The target is the Fe/S biogenesis protein NfuA from Ruthia magnifica subsp. Calyptogena magnifica.

Target sequence: MFDITDEAKVYVADLFAQQDEKDLGLKVDVEKAGTPAAVVTFNFCFPKELSKTYKKFEYEGFYAYIDELNFEYLKDSEVALKDAGTGKKLTITAPNTKGKEPKEDAPLEEKIKYVIAANINPGLASHGGFVELVEITKHMDVILNFGGGCQGCSSVKSTLEQGVEAQLKMSFPEIKSVRDVTDHSNTDNAYI

Starting nanobody, numbered sequentially along the chain: EVQLVESGGGVVQPGRSLRLSCAASGFKLKRYGMHWVRQAPGKGLEWIGNIGVRGDTNYNPSLKSLVTISRDDSTNTLYLQMNSLRAEDTAIYYCARSDSMDNFDPGDLGNLQSWGKGTLVTVSS

Computed backbone of the complex, before any changes:
């Protein structure tokens, strides 16, 4: 189950003791749960602003709020306190947040989704962007949707597409091309 | 709306000190990790340091003896004190807010969610 070390509990309780507001809680979230890009985050929260799927857990000196949709991803996890240079930092060991790497005989679609999540999207996240797989054609064209900060940024989009294509082709040499879903939808030709 | 506004930049002589300010609105500084980052002309982003929700500070090891980060919760203002300024300290200086209470990675500036517009510091004789 989700666990917090005694040392981390004391640290968190001290953070809340320094706050003037008694309605604050600790929100523990798993962003992109079930993917290689999954990240656990810790934030102050007001419980009344949380969705109805959050469950309340009582600790000495604070309450934690965890989305029940993330319970399986936080199974066997432990929040600990670690030295970070000159200070202390909350860390988490969470073996179930990222899902499983596909086996070599898995469908190509699953292997491509994993590489996008593990290798490509982390690099794009520094610019606020991401890609997602739309389809793989029978001719081995990989069709992507560029989202987030990549949308509407026409001058940078071509460079990002070329970098993503290069990364995918390195991992999967059988890929013929990589296309934006918009470019793929404009493949109609004149017959006159 | 979350806003961060840096000020206190300008032209300063080498060897002098300068204090930059970052006024925050739309959130309370004490609830987030806050960072200073700079970009020298023709260079990439360089992390200077942060102040955590407990008021603990961490610094880029190469700058540790030259800088101090502090905050004033009553005015919701973050500060960067710089001492013994050198020509290589010429840069645009940004304040930024972490996307998590206590999560930071000095090598991954992409987790900094909100950025100010920056203030230019020019160290010139």
């Amino acid at each position: 189950m989700f666990d917090i070390t005694d040392e981390a509990k004391v640290y968190v309780a001290d953070l809340f003791a320094q706050q003037d507001e008694k309605d604050l809680g600790l929100k523990v979230d798993v962003e992109k749960a079930g993917t290689p890009a999954a990240v656990v985050t810790f934030n102050f929260c007001f419980p009344k602003e949380l969705s109805k799927t959050y469950k309340k857990f009582e600790y000495e000196g604070f309450y934690a709020y965890i989305d029940e949709l993330n319970f399986e991803y936080l199974k066997d996890s432990e929040v600990a306190l670690k030295d970070a240079g000159t200070g202390k930092k909350l860390t988490i060991t969470a073996p179930n947040t990222k899902g499983k790497e596909p086996k070599e005989d898995a469908p190509l679609e699953e292997k491509i989704k994993y590489v996008i999540a593990a290798n490509i999207n982390p690099g794009l996240a520094s610019h606020g962007g991401f890609v997602e797989l739309v389809e793989i054609t029978k001719h081995m064209d990989v069709i992507l949707n560029f989202g987030g900060g990549c949308q509407g940024c026409s001058s940078v989009k071509s460079t990002l597409e070329q970098g993503v294509e290069a990364q995918l082709k390195m991992s999967f040499p059988e890929i013929k091309s990589v296309r934006d879903v918009t470019d793929h939808s404009n493949t109609d030709n004149a017959y006159i | 709306e979350v806003q961060l506004v840096e000020s206190g930049g300008g032209v300063v002589q080498p060897g002098r000190s300068l204090r930059l300010s970052c006024a925050a609105s739309g959130f309370k500084l004490k609830r987030y990790g806050m960072h200073w980052v700079r970009q020298a002309p023709g260079k990439g982003l360089e992390w200077i340091g942060n102040i955590g929700v407990r008021g603990d500070t961490n610094y880029n090891p190469s700058l540790k003896s030259l800088v101090t980060i502090s905050r004033d919760d009553s005015t919701n203002t973050l500060y960067l004190q710089m001492n013994s300024l050198r020509a290589e300290d010429t840069a645009i200086y940004y304040c930024a807010r972490s996307d998590s209470m206590d999560n930071f990675d000095p090598g991954d500036l992409g987790n900094l969610q909100s950025w100010g517009k920056g203030t230019l510091v020019t160290v010139s004789s």

All structures and binding outcomes here are computed, and none comes from an experiment.

Trial 1. The starting design has no reliable pose, so its contacts are unknown. What happens when D56Y/D99T/S100Y/N103Y removes acidic side chains and adds tyrosines in CDR2 and CDR3?

Prediction: The variant underperforms the start in silico and is dropped. Its pose is also uncertain, so contacts cannot explain why.

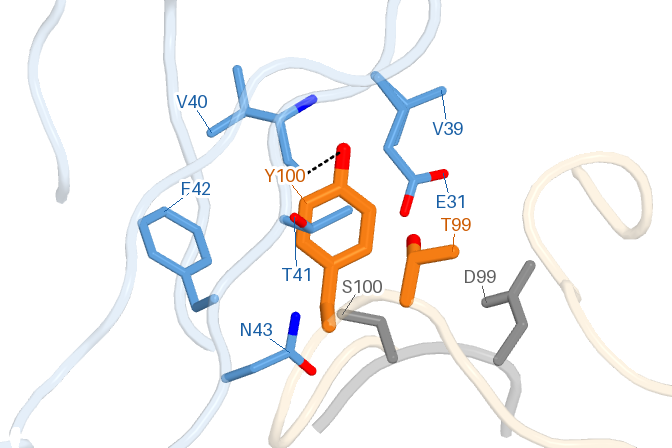
S100Y/D99T is shown with target Glu31 and Val39 to Asn43, with old side chains gray, new ones orange and target residues blue. Here and below, any dashes link polar atoms that lie close in one sampled model; the text follows the consensus of the predictions, so the two can differ.

Trial 2. How does the start respond to N58V/S100M/D102L, which makes polar positions in CDR2 and CDR3 hydrophobic?

Prediction: Computed binding goes down, again without a pose to interpret. The start remains the running best.

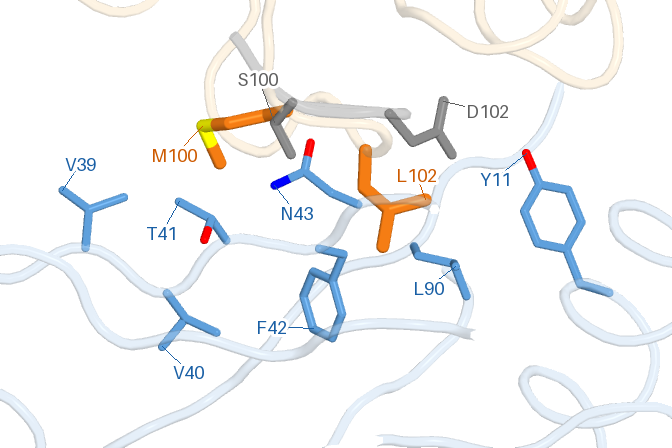
S100M/D102L is shown with target Tyr11, Val39 to Asn43 and Leu90.

Trial 3. What about R31Y/G33Q/D56E, which trades a charge for a ring and fills a glycine position in CDR1, while lengthening a CDR2 acid?

Prediction: Predicted affinity is lower, and the edits are discarded. The binder's placement stays unresolved, as does the cause.

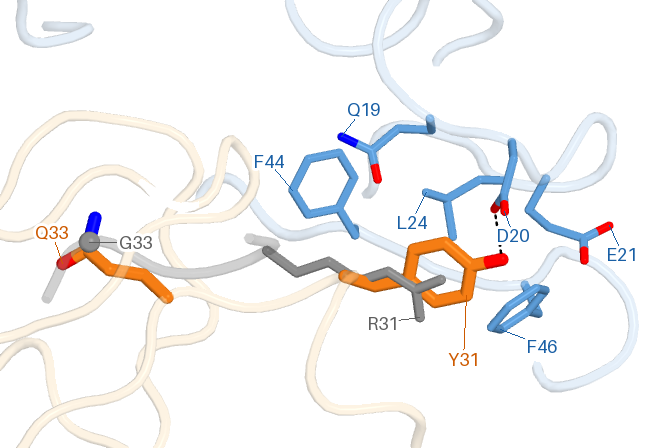
R31Y/G33Q is shown with target Gln19 to Glu21, Leu24, Phe44 and Phe46.

Trial 4. Binder Asn58 in CDR2 has no established contacts. What does giving it a negative charge with N58E do?

Prediction: The edit is computed to be favorable and is kept. In the pose that emerges, Glu58 rests against target Gly85 and forms a salt bridge with target Lys89. This pairing may help settle the binder at this stage.

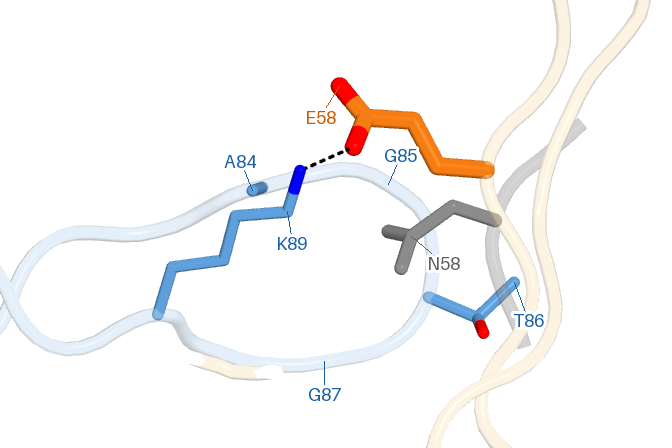
N58E is shown with target Ala84 to Gly87 and Lys89.

Trial 5. In CDR3, Asp99 lies near the like-charged target Glu31, Met101 touches target Leu26 and Phe42 to Phe44, and Gly110 has no lasting partner. How does D99K/M101W/G110S fare?

Prediction: Computed binding goes up sharply, making this the running best. The pose shifts, and Lys99 forms a salt bridge with target Glu31. Trp101 retains methionine's contacts, including a backbone hydrogen bond to target Phe42, and also reaches target Leu15, Phe16 and Leu90. Ser110 finds no stable contact. Relieved repulsion and a better-filled hydrophobic patch between helix and strands probably contribute, though their shares cannot be separated.

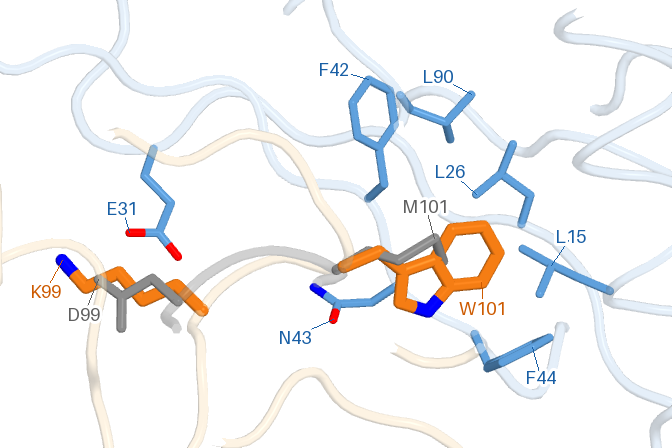
M101W/D99K is shown with target Leu15, Leu26, Glu31, Phe42 to Phe44 and Leu90.

Trial 6. Binder Val53 in CDR2 touches target Leu15. In CDR3, Asp102 contacts target Tyr11, Lys89 and Leu90, Asn103 contacts target Val40 and Phe42, and the Phe104 backbone hydrogen-bonds to target Lys89. What follows from V53L/D102L/N103I/F104K?

Prediction: The variant outperforms the running best in silico and replaces it. Leu53 adds target Phe44, while Leu102 lies against target Val40 to Phe42 and Leu90 to Ile92. Ile103 pairs its backbone with target Leu90, and Lys104 has no regular partner. Leucine plausibly suits these largely nonpolar strands better than aspartate, which is costly to bury, but no edit is isolated.

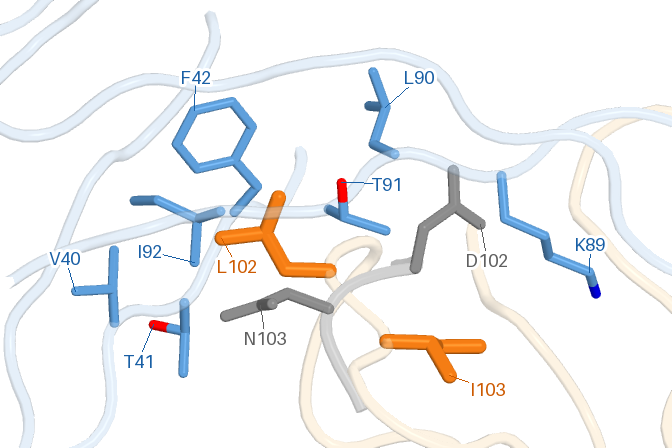
D102L/N103I is shown with target Val40 to Phe42 and Lys89 to Ile92.

Trial 7. Binder Arg31 hydrogen-bonds to target Gln19 and touches target Leu24 and Phe44. Binder Glu58 now meets target Ala84 and Gly85, while Trp101 fills the hydrophobic patch and Ile103 makes its backbone bond. What does R31L/E58D/W101I/I103Y do?

Prediction: The set is predicted to be harmful and is dropped. Asp58 bonds with target Thr86 and Lys89, and Tyr103 adds packing. However, Leu31 keeps only target Phe44, and Ile101 loses target Leu15, Phe16, Leu26 and Leu90. These losses may outweigh the gains.

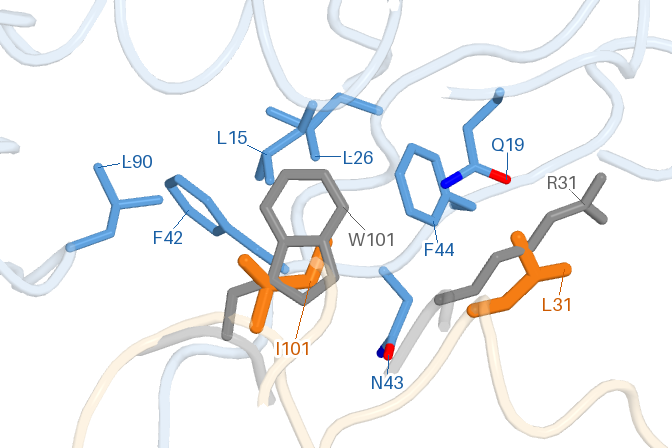
W101I/R31L is shown with target Leu15, Gln19, Leu26, Phe42 to Phe44 and Leu90.

Trial 8. Leu109 in CDR3 leans on target His127 and Gly128. What comes of the polar replacement L109N?

Prediction: It is predicted to be harmless but brings no gain, so leucine stays. Asn109 gives up that packing, suggesting that it matters little or that new contacts from binder Lys30 and Ile103 compensate.

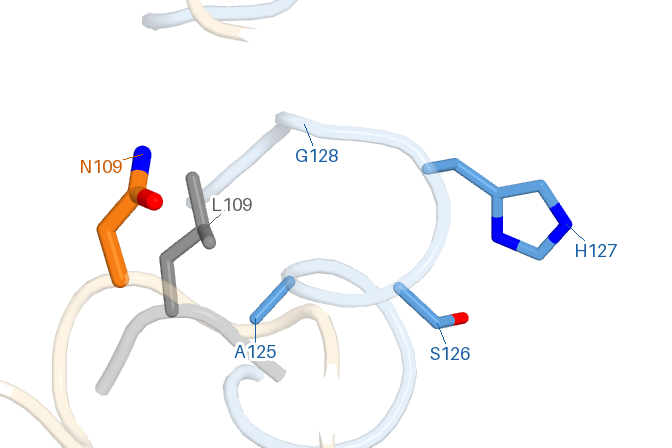
L109N is shown with target Ala125 to Gly128.

Trial 9. Binder Arg31 contacts target Gln19, Leu24 and Phe44. In CDR2, Arg54 lies against target Tyr11 and Leu15, while Asp56 touches target Gly87 and pairs with target Lys89. How does R31L/R54L/D56E compare?

Prediction: Predicted affinity is lower, and the running best stands. Both leucines find packing, but the hydrogen bond to target Gln19 disappears, Glu56 holds no contact, and binder Thr57 loses its bonds to target Thr86. Losing these polar links is a plausible cause.

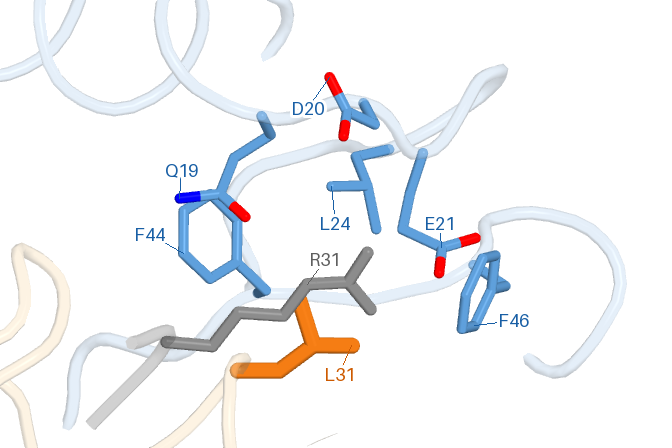
R31L is shown with target Gln19 to Glu21, Leu24, Phe44 and Phe46.

Trial 10. What if the same CDR2 edits accompany a change to binder Trp101 in the hydrophobic patch, giving R54L/D56E/W101I?

Prediction: The combination is computed to be unfavorable and is set aside. Leu54 keeps arginine's partners and adds target Gln18. Glu56 bonds to target Tyr11 instead of Lys89, and Ile101 misses target Phe16, Leu26 and Leu90. Either the lost salt bridge or the thinner packing could be responsible.

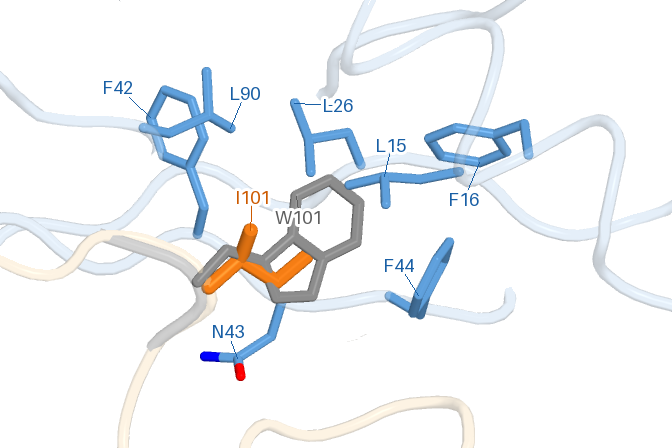
W101I is shown with target Leu15, Phe16, Leu26, Phe42 to Phe44 and Leu90.

Trial 11. Binder Trp101 spans target Leu15, Phe16, Leu26, Phe42 to Phe44 and Leu90. What does W101I do alone?

Prediction: Computed binding goes down, so tryptophan stays. Ile101 preserves the backbone bond but touches only target Phe42 to Phe44, and several CDR2 contacts lapse. Hydrophobicity alone seems insufficient here, probably because the short, branched side chain cannot reach across the patch.

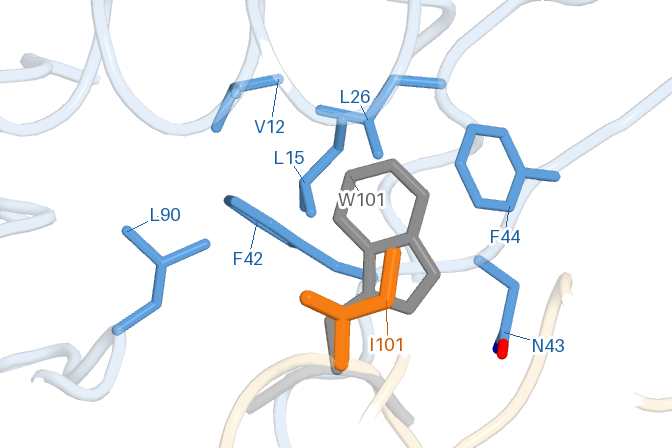
W101I is shown with target Val12, Leu15, Leu26, Phe42 to Phe44 and Leu90.

Trial 12. Binder Arg54 touches target Tyr11 and Leu15, Glu58 meets target Ala84 and Gly85, Trp101 spans the patch, and Ile103 pairs with target Leu90. What is the effect of R54L/E58N/W101M/I103Q?

Prediction: Predicted affinity is about the same, and the edits are not adopted. Leu54 and Gln103 preserve the old contacts, while Asn58 hydrogen-bonds to target Thr86. Met101 covers less than tryptophan but, unlike isoleucine, reaches target Leu26. Its longer, flexible chain may suffice, or the other edits may offset a loss.

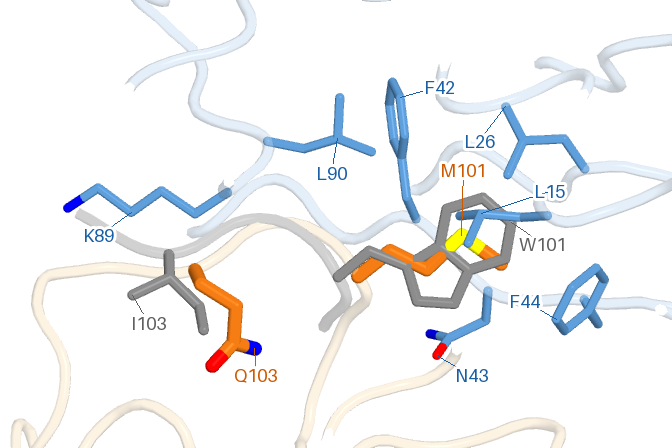
W101M/I103Q is shown with target Leu15, Leu26, Phe42 to Phe44, Lys89 and Leu90.

Trial 13. Binder Arg31 bonds to target Gln19, Lys99 lies against target Glu31 and Thr41, and Leu102 bridges the strands around target Phe42 and Leu90. Where does R31Y/K99D/L102D lead?

Prediction: The variant underperforms in silico by a wide margin and is discarded. Tyr31 lacks the bond to target Gln19, Asp99 retains only a backbone bond to target Asn43, and Asp102 merely grazes target Lys89 and Leu90. Acids probably suit neither the neighborhood of target Glu31 nor the nonpolar strands, though all three edits may contribute.

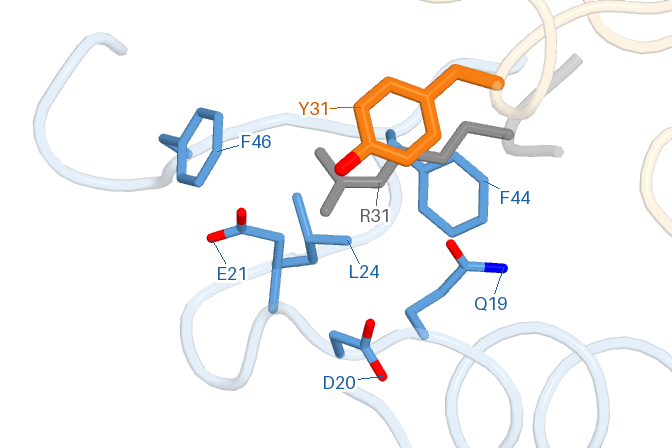
R31Y is shown with target Gln19 to Glu21, Leu24, Phe44 and Phe46.

Trial 14. Binder Arg31, Asn50 in CDR2 and Ser100 in CDR3 hydrogen-bond to target Gln19, Lys89 and Phe42 respectively, while binder Trp101 occupies the patch. How does R31D/N50D/S100T/W101Q perform?

Prediction: Predicted affinity is far lower, so nothing is carried forward. In a shifted pose, Asp50 forms a salt bridge with target Lys89 and Thr100 keeps serine's contacts, but Asp31 disengages. Gln101 hydrogen-bonds along target Phe42 to Phe44 and gives up the hydrophobic packing. The losses at binder positions 31 and 101 are the likeliest causes.

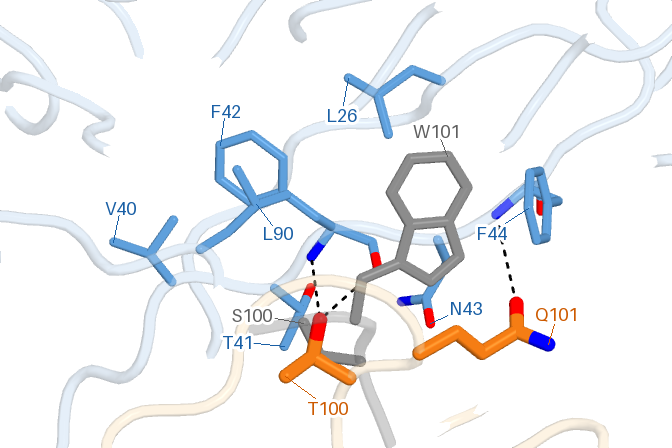
W101Q/S100T is shown with target Leu26, Val40 to Phe44 and Leu90.

Trial 15. Binder Gly55 has no stable partner, Asp56 contacts target Gly87 and Lys89, Glu58 touches target Ala84 and Gly85, and Leu102 bridges the target strands. What results from G55R/D56E/E58N/L102I?

Prediction: Computed binding is essentially unchanged, and the running best is retained. Arg55 and Asn58 hold no contacts and Glu56 only brushes the target, while Ile102 keeps target Phe42 and Leu90 to Ile92. Isoleucine appears a workable substitute, but the contacts do not explain why loosening CDR2 costs so little.

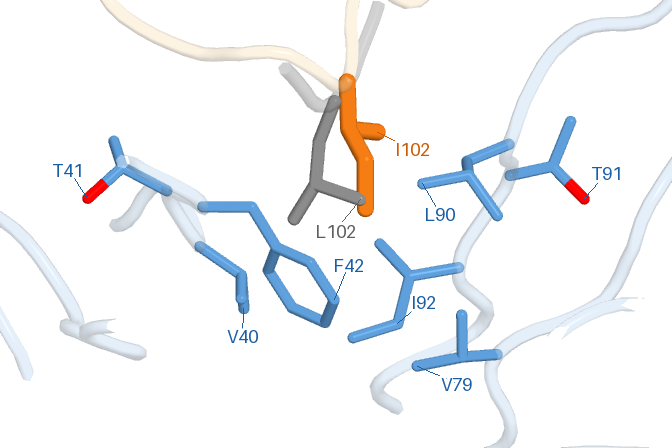
L102I is shown with target Val40 to Phe42, Val79 and Leu90 to Ile92.

The best design overall comes from trial 6. It carries V53L/N58E/D99K/M101W/D102L/N103I/F104K/G110S, with a confidently modelled interface and far higher predicted affinity than the start.

Final sequence: EVQLVESGGGVVQPGRSLRLSCAASGFKLKRYGMHWVRQAPGKGLEWIGNIGLRGDTEYNPSLKSLVTISRDDSTNTLYLQMNSLRAEDTAIYYCARSKSWLIKDPGDLSNLQSWGKGTLVTVSS

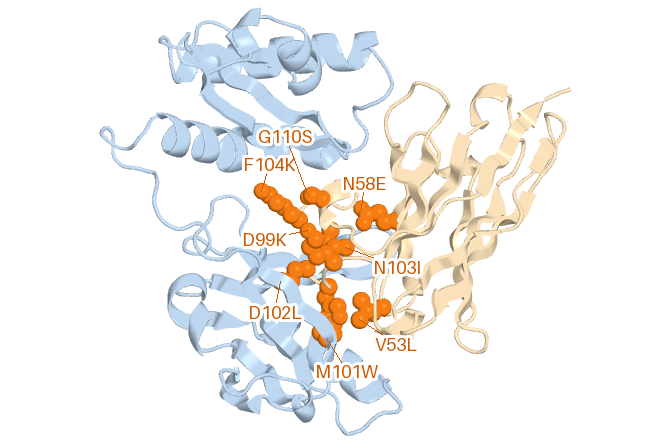
The final complex is shown with the target pale blue, the binder pale orange and side chains that differ from the start as orange spheres.

Against this target, the predictions favor a CDR3 that pairs its backbone with target Phe42 and Leu90 and covers the surrounding nonpolar surface. Binder position 101 calls for a hydrophobic side chain with reach, tryptophan or possibly methionine. Position 102 suits leucine or perhaps isoleucine, and position 99 suits lysine beside target Glu31.

Around this core, the predictions favor binder Arg31 against target Gln19, Leu53 against target Leu15 and Phe44, and polar or acidic CDR2 residues facing target Ala84 to Lys89. Binder Glu58 helps early but later appears replaceable, and positions 54, 103 and 109 seem tolerant. The clearest edit to avoid is W101I. On the weaker evidence of combined edits, the predictions also disfavor glutamine at binder position 101, aspartate at 99 or 102, and the loss of Arg31.